Fitting a nanobody to a bacterial response regulator

A protein surface that mixes charged and greasy side chains poses an awkward chemical problem. Covering the greasy parts releases water, which is favorable, but covering a charge is costly unless the binder replaces the hydrogen bonds that water supplied. The site here, a set of helices and neighboring loops on a response regulator from Achromobacter, is such a surface, and the binder is a nanobody. All the structures and binding outcomes that follow are computed predictions, with no laboratory measurement behind them.

The target sequence is: MTDQPLTQCKPTAVLVVEDDETARWLIAELLDQAGYLVSQAGNADEALRCLRDHADIRAIITDIEMPGTMNGFEMALQVKAERPHLVFMITSGRRCHGAHQLPIGMVFGLKPWAPDDMLAILGSLLLGSPAQS

The starting nanobody is: EVQLVESGGGLVQPGGSLRLSCAASGFSFSYYAMSWVRQAPGKGLEWVSYISGSSSRINYADSVKGRFTISRDNSKNTLYLQMNSLRAEDTASYYCARLSFLEGGLDVWGQGTLVTVSS

The two are predicted to dock like this:
Amino acid sequence: MTDQPLTQCKPTAVLVVEDDETARWLIAELLDQAGYLVSQAGNADEALRCLRDHADIRAIITDIEMPGTMNGFEMALQVKAERPHLVFMITSGRRCHGAHQLPIGMVFGLKPWAPDDMLAILGSLLLGSPAQS
Amino acid sequence: EVQLVESGGGLVQPGGSLRLSCAASGFSFSYYAMSWVRQAPGKGLEWVSYISGSSSRINYADSVKGRFTISRDNSKNTLYLQMNSLRAEDTASYYCARLSFLEGGLDVWGQGTLVTVSS
């Protein structure tokens, strides 16, 4: 096994979770262009598999209204509890009802994302996470 | 330290009712899905019921559906199982267990509480 070069840092790994293939691809392309290492998932089960397989993922951009065995918001809350250093950008076509107070490192945004806003918010979340020493 | 402690088991006659409690500590209980699992004497484990962190999703094994009710009180960090119309075949040790999405299974278990249904 060859060790990594001493002169380069690894790109930050992110996961995009979105059931609309076109939207997922566009978000992934934006993040790739910005220098992130991007994984994609079309549903909650794929997303969990990806997280199990890639412990180095630092951020998840997820649509709360995905089909699956649980709603995306509830999944995100438990995943955050299991890995507190993960940051989340949670999106919806409508405001989340339920009055949950979001943990540190999670933000909620209404669709559609403005590309520059998405990148700025993600950057702020990653800088504000204390698990990133 | 993460702990689950069951209570409420005992001896009950067929047709009777019993309520089990599971006190959780050491983790953010309200964010975790929880299950009840039972083991009859000399038998393997049998999943009984599941409840999501917010109680928005609840499922039961066919063998208990209509007779058992799972619930939780997140303000008290407590999981419950109300068991009605008990039968001899419900005799088992009942375990409270926490679901881990990232481990893909039940990662923390209580010590169990024994329920005996007998005349």
């Amino acid at each position: 096994m060859t060790d990594q070069p001493l002169t380069q840092c690894k790109p930050t790994a992110v996961l995009v979770v979105e059931d609309d293939e076109t939207a997922r691809w566009l978000i992934a392309e934006l993040l790739d262009q910005a220098g992130y290492l991007v994984s994609q998932a079309g549903n909650a089960d794929e997303a969990l598999r990806c997280l199990r397989d890639h412990a180095d993922i630092r951020a998840i951009i997820t649509d709360i209204e995905m089909p699956g065995t649980m709603n995306g918001f509830e999944m995100a809350l438990q995943v955050k509890a299991e890995r507190p250093h993960l940051v989340f950008m949670i999106t919806s076509g409508r405001r989340c009802h339920g009055a949950h107070q979001l943990p540190i490192g999670m933000v909620f945004g209404l669709k559609p994302w403005a590309p520059d806003d998405m990148l700025a918010i993600l950057g702020s979340l990653l800088l504000g996470s204390p698990a990133q020493s | 330290e993460v702990q689950l402690v069951e209570s409420g088991g005992g001896l009950v006659q067929p047709g009777g009712s019993l309520r089990l409690s599971c006190a959780a500590s050491g983790f953010s209980f309200s964010y975790y899905a929880m299950s009840w699992v039972r083991q009859a004497p000399g038998k393997g484990l049998e999943w009984v019921s599941y409840i999501s962190g917010s109680s928005s999703r609840i499922n039961y094994a066919d063998s208990v559906k209509g007779r058992f009710t799972i619930s939780r009180d997140n303000s008290k960090n407590t999981l419950y199982l109300q068991m009605n119309s008990l039968r001899a075949e419900d005799t088992a040790s009942y375990y409270c267990a926490r679901l881990s999405f990232l481990e893909g299974g039940l990662d923390v278990w209580g010590q169990g509480t024994l329920v005996t249904v007998s005349s």

Residues are numbered sequentially along each chain, without an antibody numbering scheme. In the starting model, all three binding loops meet the target. CDR1 lies against the helix carrying target residues L77, Q78, A81 and E82. CDR2 gathers serines around target E74 and reaches the loop at T69 and M70. CDR3 lays the binder's F101 and L102 against a patch that includes target L48, L51 and V79. Each candidate adds mutations to the best design so far, called the parent, and is compared with it.

The first candidate is Y32F, in CDR1, where the tyrosine rests against target Q78, A81 and E82. Toward the target, it is predicted to be about as strong a binder as the parent. Phenylalanine touches the same residues, which suggests that the ring does the work and the hydroxyl adds little. The parent keeps its tyrosine.

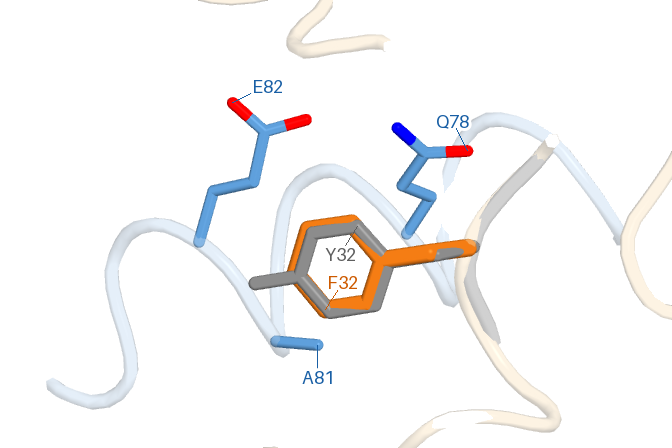
Y32F beside target Q78, A81 and E82, with the old side chain in gray, the new one in orange and the target's residues in blue. Here and below, any dashes link polar atoms that lie close in one sampled model; the text goes by what most predictions agree on, which may be fewer bonds.

Next is E103H, at a CDR3 glutamate that only grazes target E82. The mutation is predicted to destabilize the complex severely, and the nanobody has no reliable placement on the target. Removing an acid near another acid sounds helpful, and the contacts do not explain the loss. E103 stays.

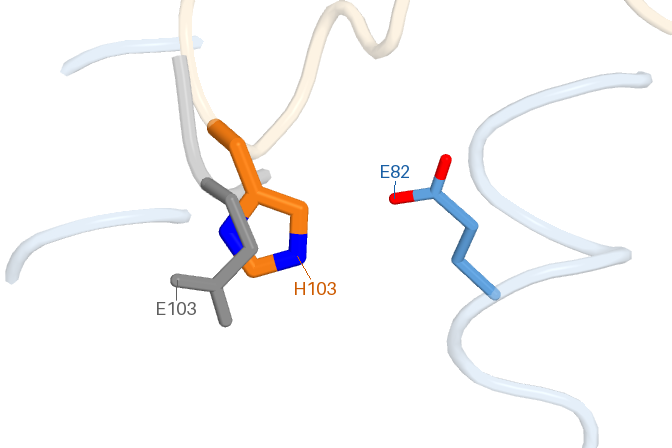
E103H shown with target E82.

S52N/S100R changes two hydrogen-bonding serines: S52 in CDR2 bonds to target E74, and S100 in CDR3 to target E82. The modelled interface binds far worse, with no dependable binding geometry. A small hydroxyl may reach these carboxylates where a longer side chain cannot fit, even one of complementary charge. Either mutation could be responsible, and neither is kept.

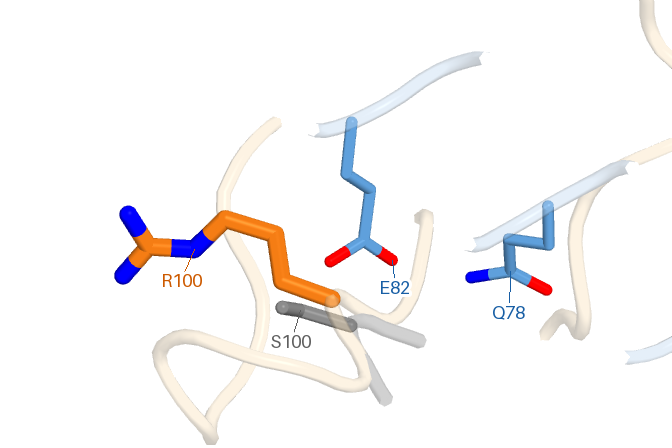
S100R shown with target Q78 and E82.

S100L/G104D alters CDR3 at the serine bonded to target E82 and at a glycine that just brushes target R52. This candidate is predicted to be a much weaker binder than the parent, and its position on the target is uncertain. Leucine cannot supply the serine's hydrogen bond, while aspartate puts another negative charge beside the binder's E103. Both are plausible costs that this pairing cannot separate, and both mutations are dropped.

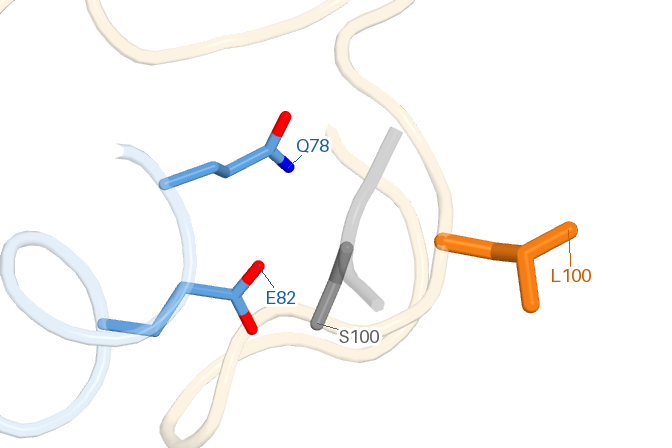
S100L, with the variant laid onto the earlier design's pose, near target Q78 and E82.

R57Y replaces a CDR2 arginine that hydrogen-bonds to the backbone of target T69 and leans on T69 and M70. The mutation is predicted to stabilize the complex. Tyrosine lies against T69, giving up both the hydrogen bond and the M70 contact. A neutral ring may cover this uncharged stretch of loop more cheaply than a flexible, strongly hydrated arginine. R57Y becomes the parent.

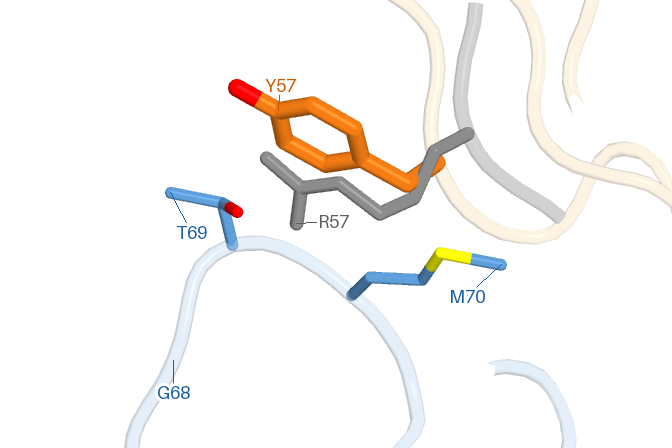
R57Y beside target G68, T69 and M70.

G53Y/S54H changes neighboring CDR2 residues, a glycine in faint contact with target E74 and a serine hydrogen-bonded to it. The computed interface binds far worse, and no convincing complex emerges. Two rings may crowd the turn around E74, or the turn may need the backbone freedom of glycine. The parent is unchanged.

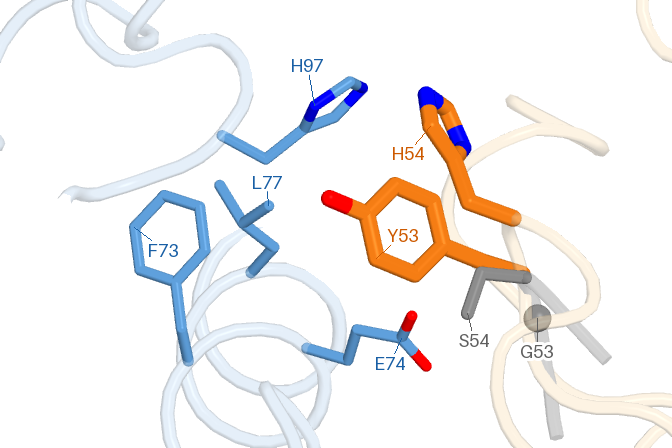
G53Y/S54H shown with target F73, E74, L77 and H97.

Y32G removes the CDR1 side chain that covers target Q78, A81 and E82. Built from the R57Y parent, it is predicted to be the weaker binder by a wide margin, with no settled orientation on the target. Since phenylalanine is tolerated here, the likely cost is the missing ring, perhaps along with a floppier loop. Y32 stays.

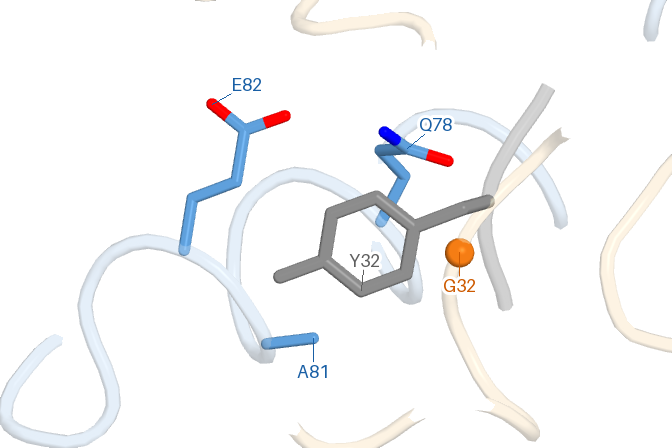
Y32G shown with target Q78, A81 and E82.

S52H/G53M returns to CDR2, where S52 bonds to target E74 and touches M70 in the parent, and G53 sits at the edge of E74. The pair is expected to destabilize the complex greatly, and the resulting placement cannot be trusted. Every candidate so far that enlarges position 52 or 53 fares badly, which hints at limited room, though each carries a second mutation. The pair is discarded.

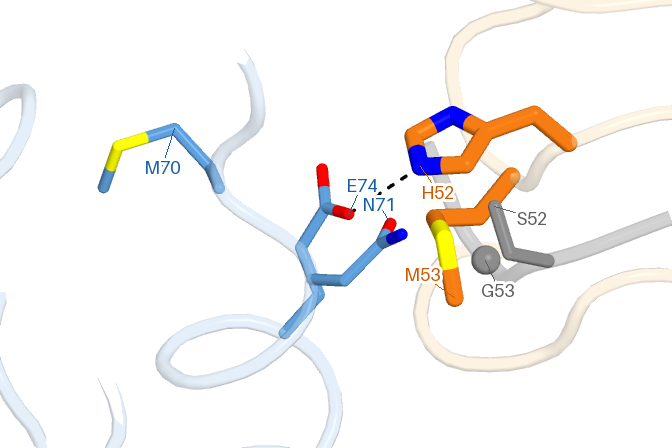
S52H/G53M shown with target M70, N71 and E74.

G104W puts the largest side chain on the CDR3 glycine that skims target R52. The interface is predicted to bind worse. Tryptophan does settle against R52, and aromatic rings often pair well with arginine, so the new contact does not account for the result. The bulk may be hard for this loop to accommodate. The parent keeps its glycine.

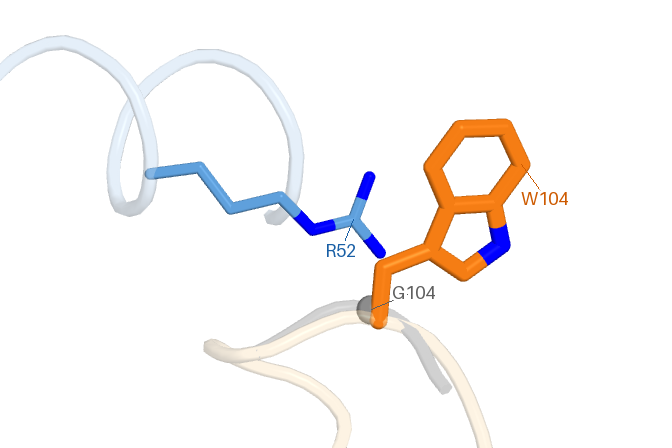
G104W beside target R52.

Y32I swaps the CDR1 ring lying over target Q78, A81 and E82 for a branched aliphatic side chain. It is predicted to be a weaker binder than the parent. Isoleucine still meets Q78 but loses A81 and E82. Hydrophobicity alone seems insufficient without the reach and flat face of a ring, and the mutation is not kept.

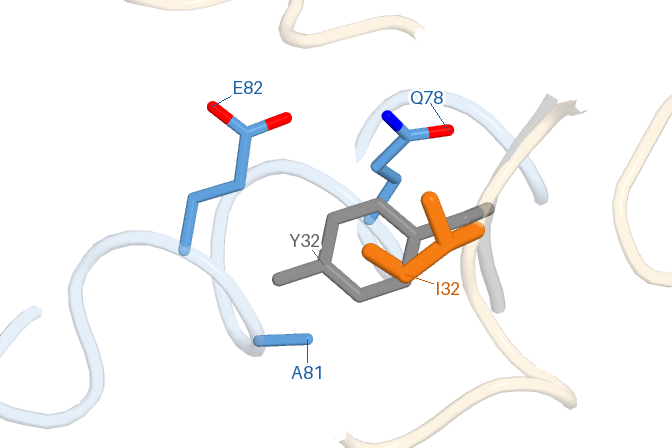
Y32I beside target Q78, A81 and E82.

Y32R puts a long, positive side chain in place of the same tyrosine, again facing target Q78, A81 and E82. It is predicted to destabilize the complex sharply, leaving the binding arrangement unresolved. A salt bridge to E82 is conceivable on paper, but the results at this position point to aromatic shape mattering more than charge. The tyrosine remains.

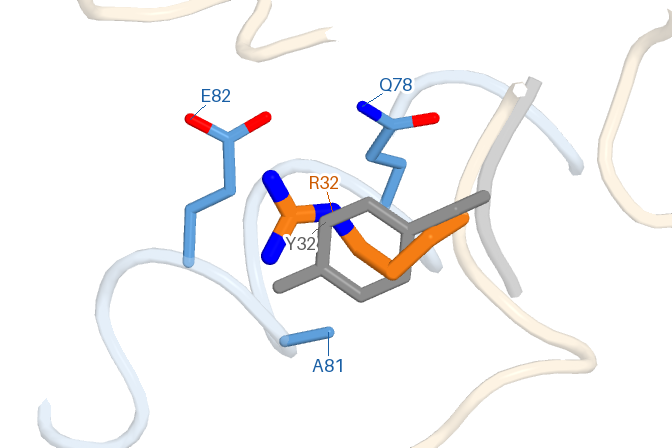
Y32R shown with target Q78, A81 and E82.

G104P places proline at the CDR3 glycine that lies just within reach of target R52. The modelled interface binds better. Proline nestles against R52, and contacts shift elsewhere: binder Y50 gains a hydrogen bond to the backbone of target T69, and the backbone of binder S56 gains one to E74. Meanwhile, binder F101 loses touch with target M75 and V79, and binder L102 with V79. Tryptophan also reaches R52, so that contact alone is an unlikely explanation. More probably, the compact, rigid proline holds CDR3 in a useful shape and lets the nanobody seat a little differently. The parent is now R57Y/G104P.

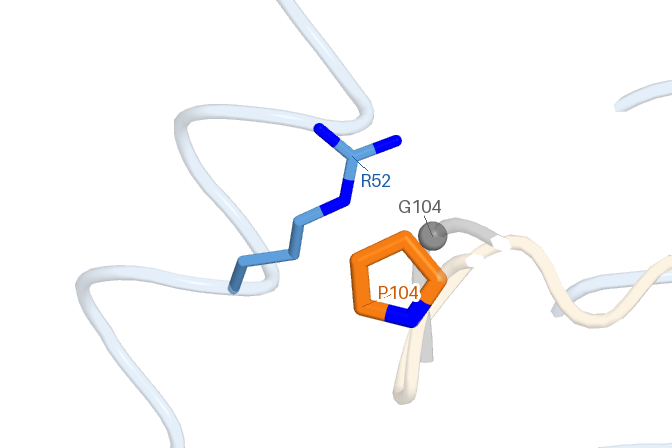
G104P beside target R52.

Y32Q/A33L changes the CDR1 tyrosine that covers target Q78, A81 and E82, together with the alanine whose backbone bonds to Q78. This candidate is predicted to be by far the weaker binder, with no credible docking position. Losing the ring fits the earlier results at position 32, but leucine could also crowd the approach to Q78. Neither mutation is carried forward.

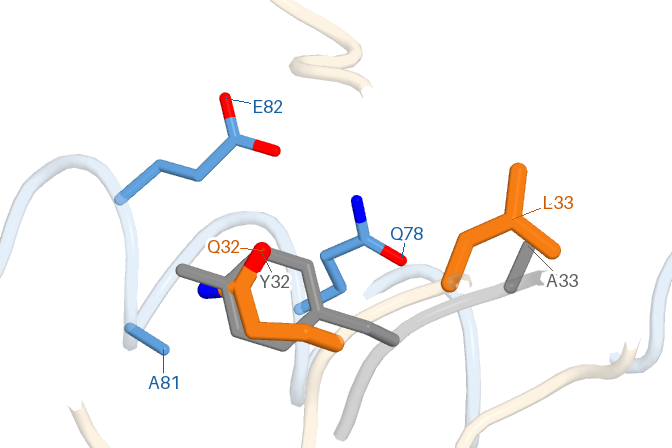
Y32Q/A33L shown with target Q78, A81 and E82.

L102I exchanges isomers in CDR3, where leucine contacts target L51, E82 and R83 and bonds to E82 through its backbone. The mutation is predicted to destabilize the complex. Isoleucine keeps all of these contacts, so they offer no explanation. Branching closer to the backbone may subtly spoil the fit or strain the loop. L102 stays.

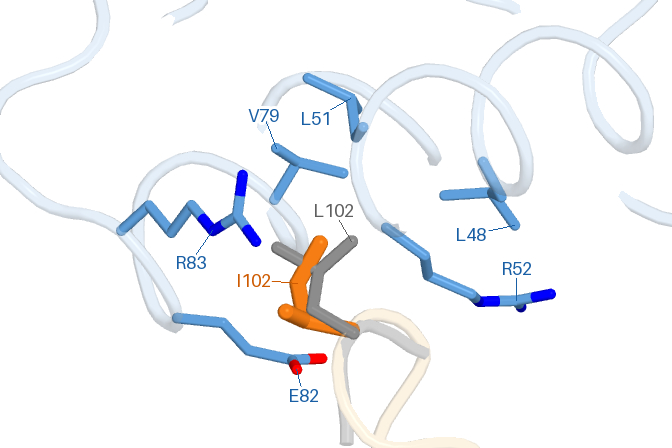
L102I among target L48, L51, R52, V79, E82 and R83.

S54L/L99Y changes a CDR2 serine that touches target E74 and bonds to it through both side chain and backbone, along with a CDR3 leucine whose backbone bonds to target Q78. The interface is predicted to bind better. L54 gives up the hydroxyl bond but keeps the backbone one, and now lies against target F73 and L77 as well as E74. Y99 preserves the backbone bond to Q78, and binder S52 picks up contact with target M70. Leucine plausibly covers a greasy patch while neighboring serines continue to satisfy E74, although neither mutation is tested alone. Position 54 can evidently hold more than a serine, so the G53Y/S54H result may reflect the change at 53 or histidine's particular shape and polarity. Both mutations are kept.

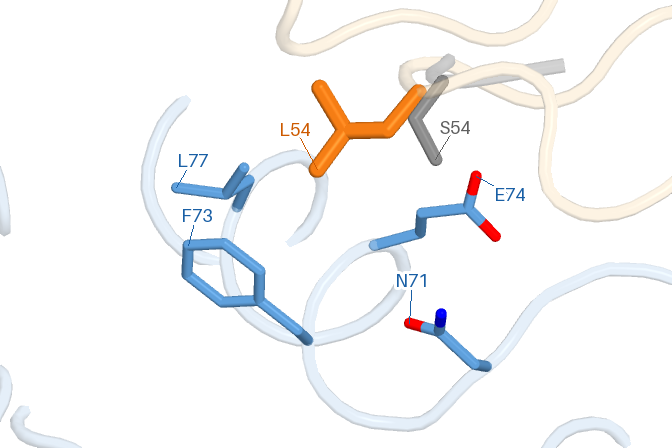
S54L beside target N71, F73, E74 and L77.

The best design overall is S54L/R57Y/L99Y/G104P, which has a confidently modelled interface and is predicted to bind far better than the starting nanobody.

Its sequence is: EVQLVESGGGLVQPGGSLRLSCAASGFSFSYYAMSWVRQAPGKGLEWVSYISGLSSYINYADSVKGRFTISRDNSKNTLYLQMNSLRAEDTASYYCARYSFLEPGLDVWGQGTLVTVSS

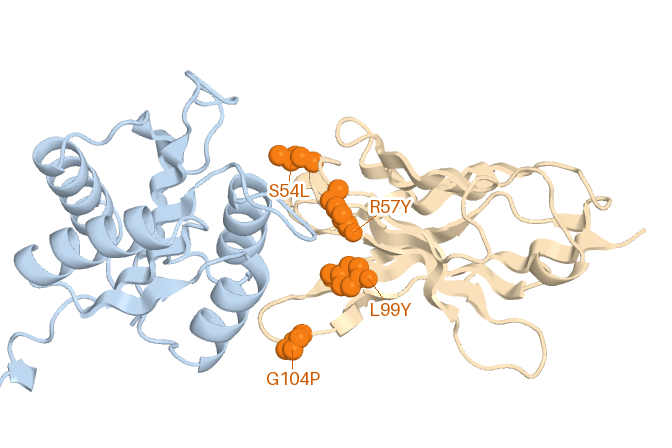
The whole final complex, with the target in pale blue, the binder in pale orange and the side chains that differ from the start as orange spheres.

The predictions favor a binder that offers hydrogen bonds to target E74, Q78 and E82 and covers the surface around them with well-shaped, uncharged side chains. Serines at binder positions 52 and 56 serve E74, S100 serves E82, and the backbone at 33 and 99 serves Q78. An aromatic ring at 32, either tyrosine or phenylalanine, covers Q78 and A81, with binder Y31 alongside on L77 and A81. In CDR3, F101 lies against target L48, M70 and Q78, and leucine is preferred to isoleucine at 102, by L51 and R83. Around this core, the models favor tyrosine at 57 on the T69 loop, proline at 104 beside R52, and leucine at 54 over F73 and L77 in combination with tyrosine at 99.

The predictions argue against losing the ring at 32, putting tryptophan at 104, or replacing E103 with histidine. Larger residues at 33, 52, 53 and 100 also look risky, though that evidence comes only from paired mutations. None of the candidates that introduce a charge opposite to a nearby target residue comes out ahead, so on this surface the models appear to reward fit and loop shape more than added charge.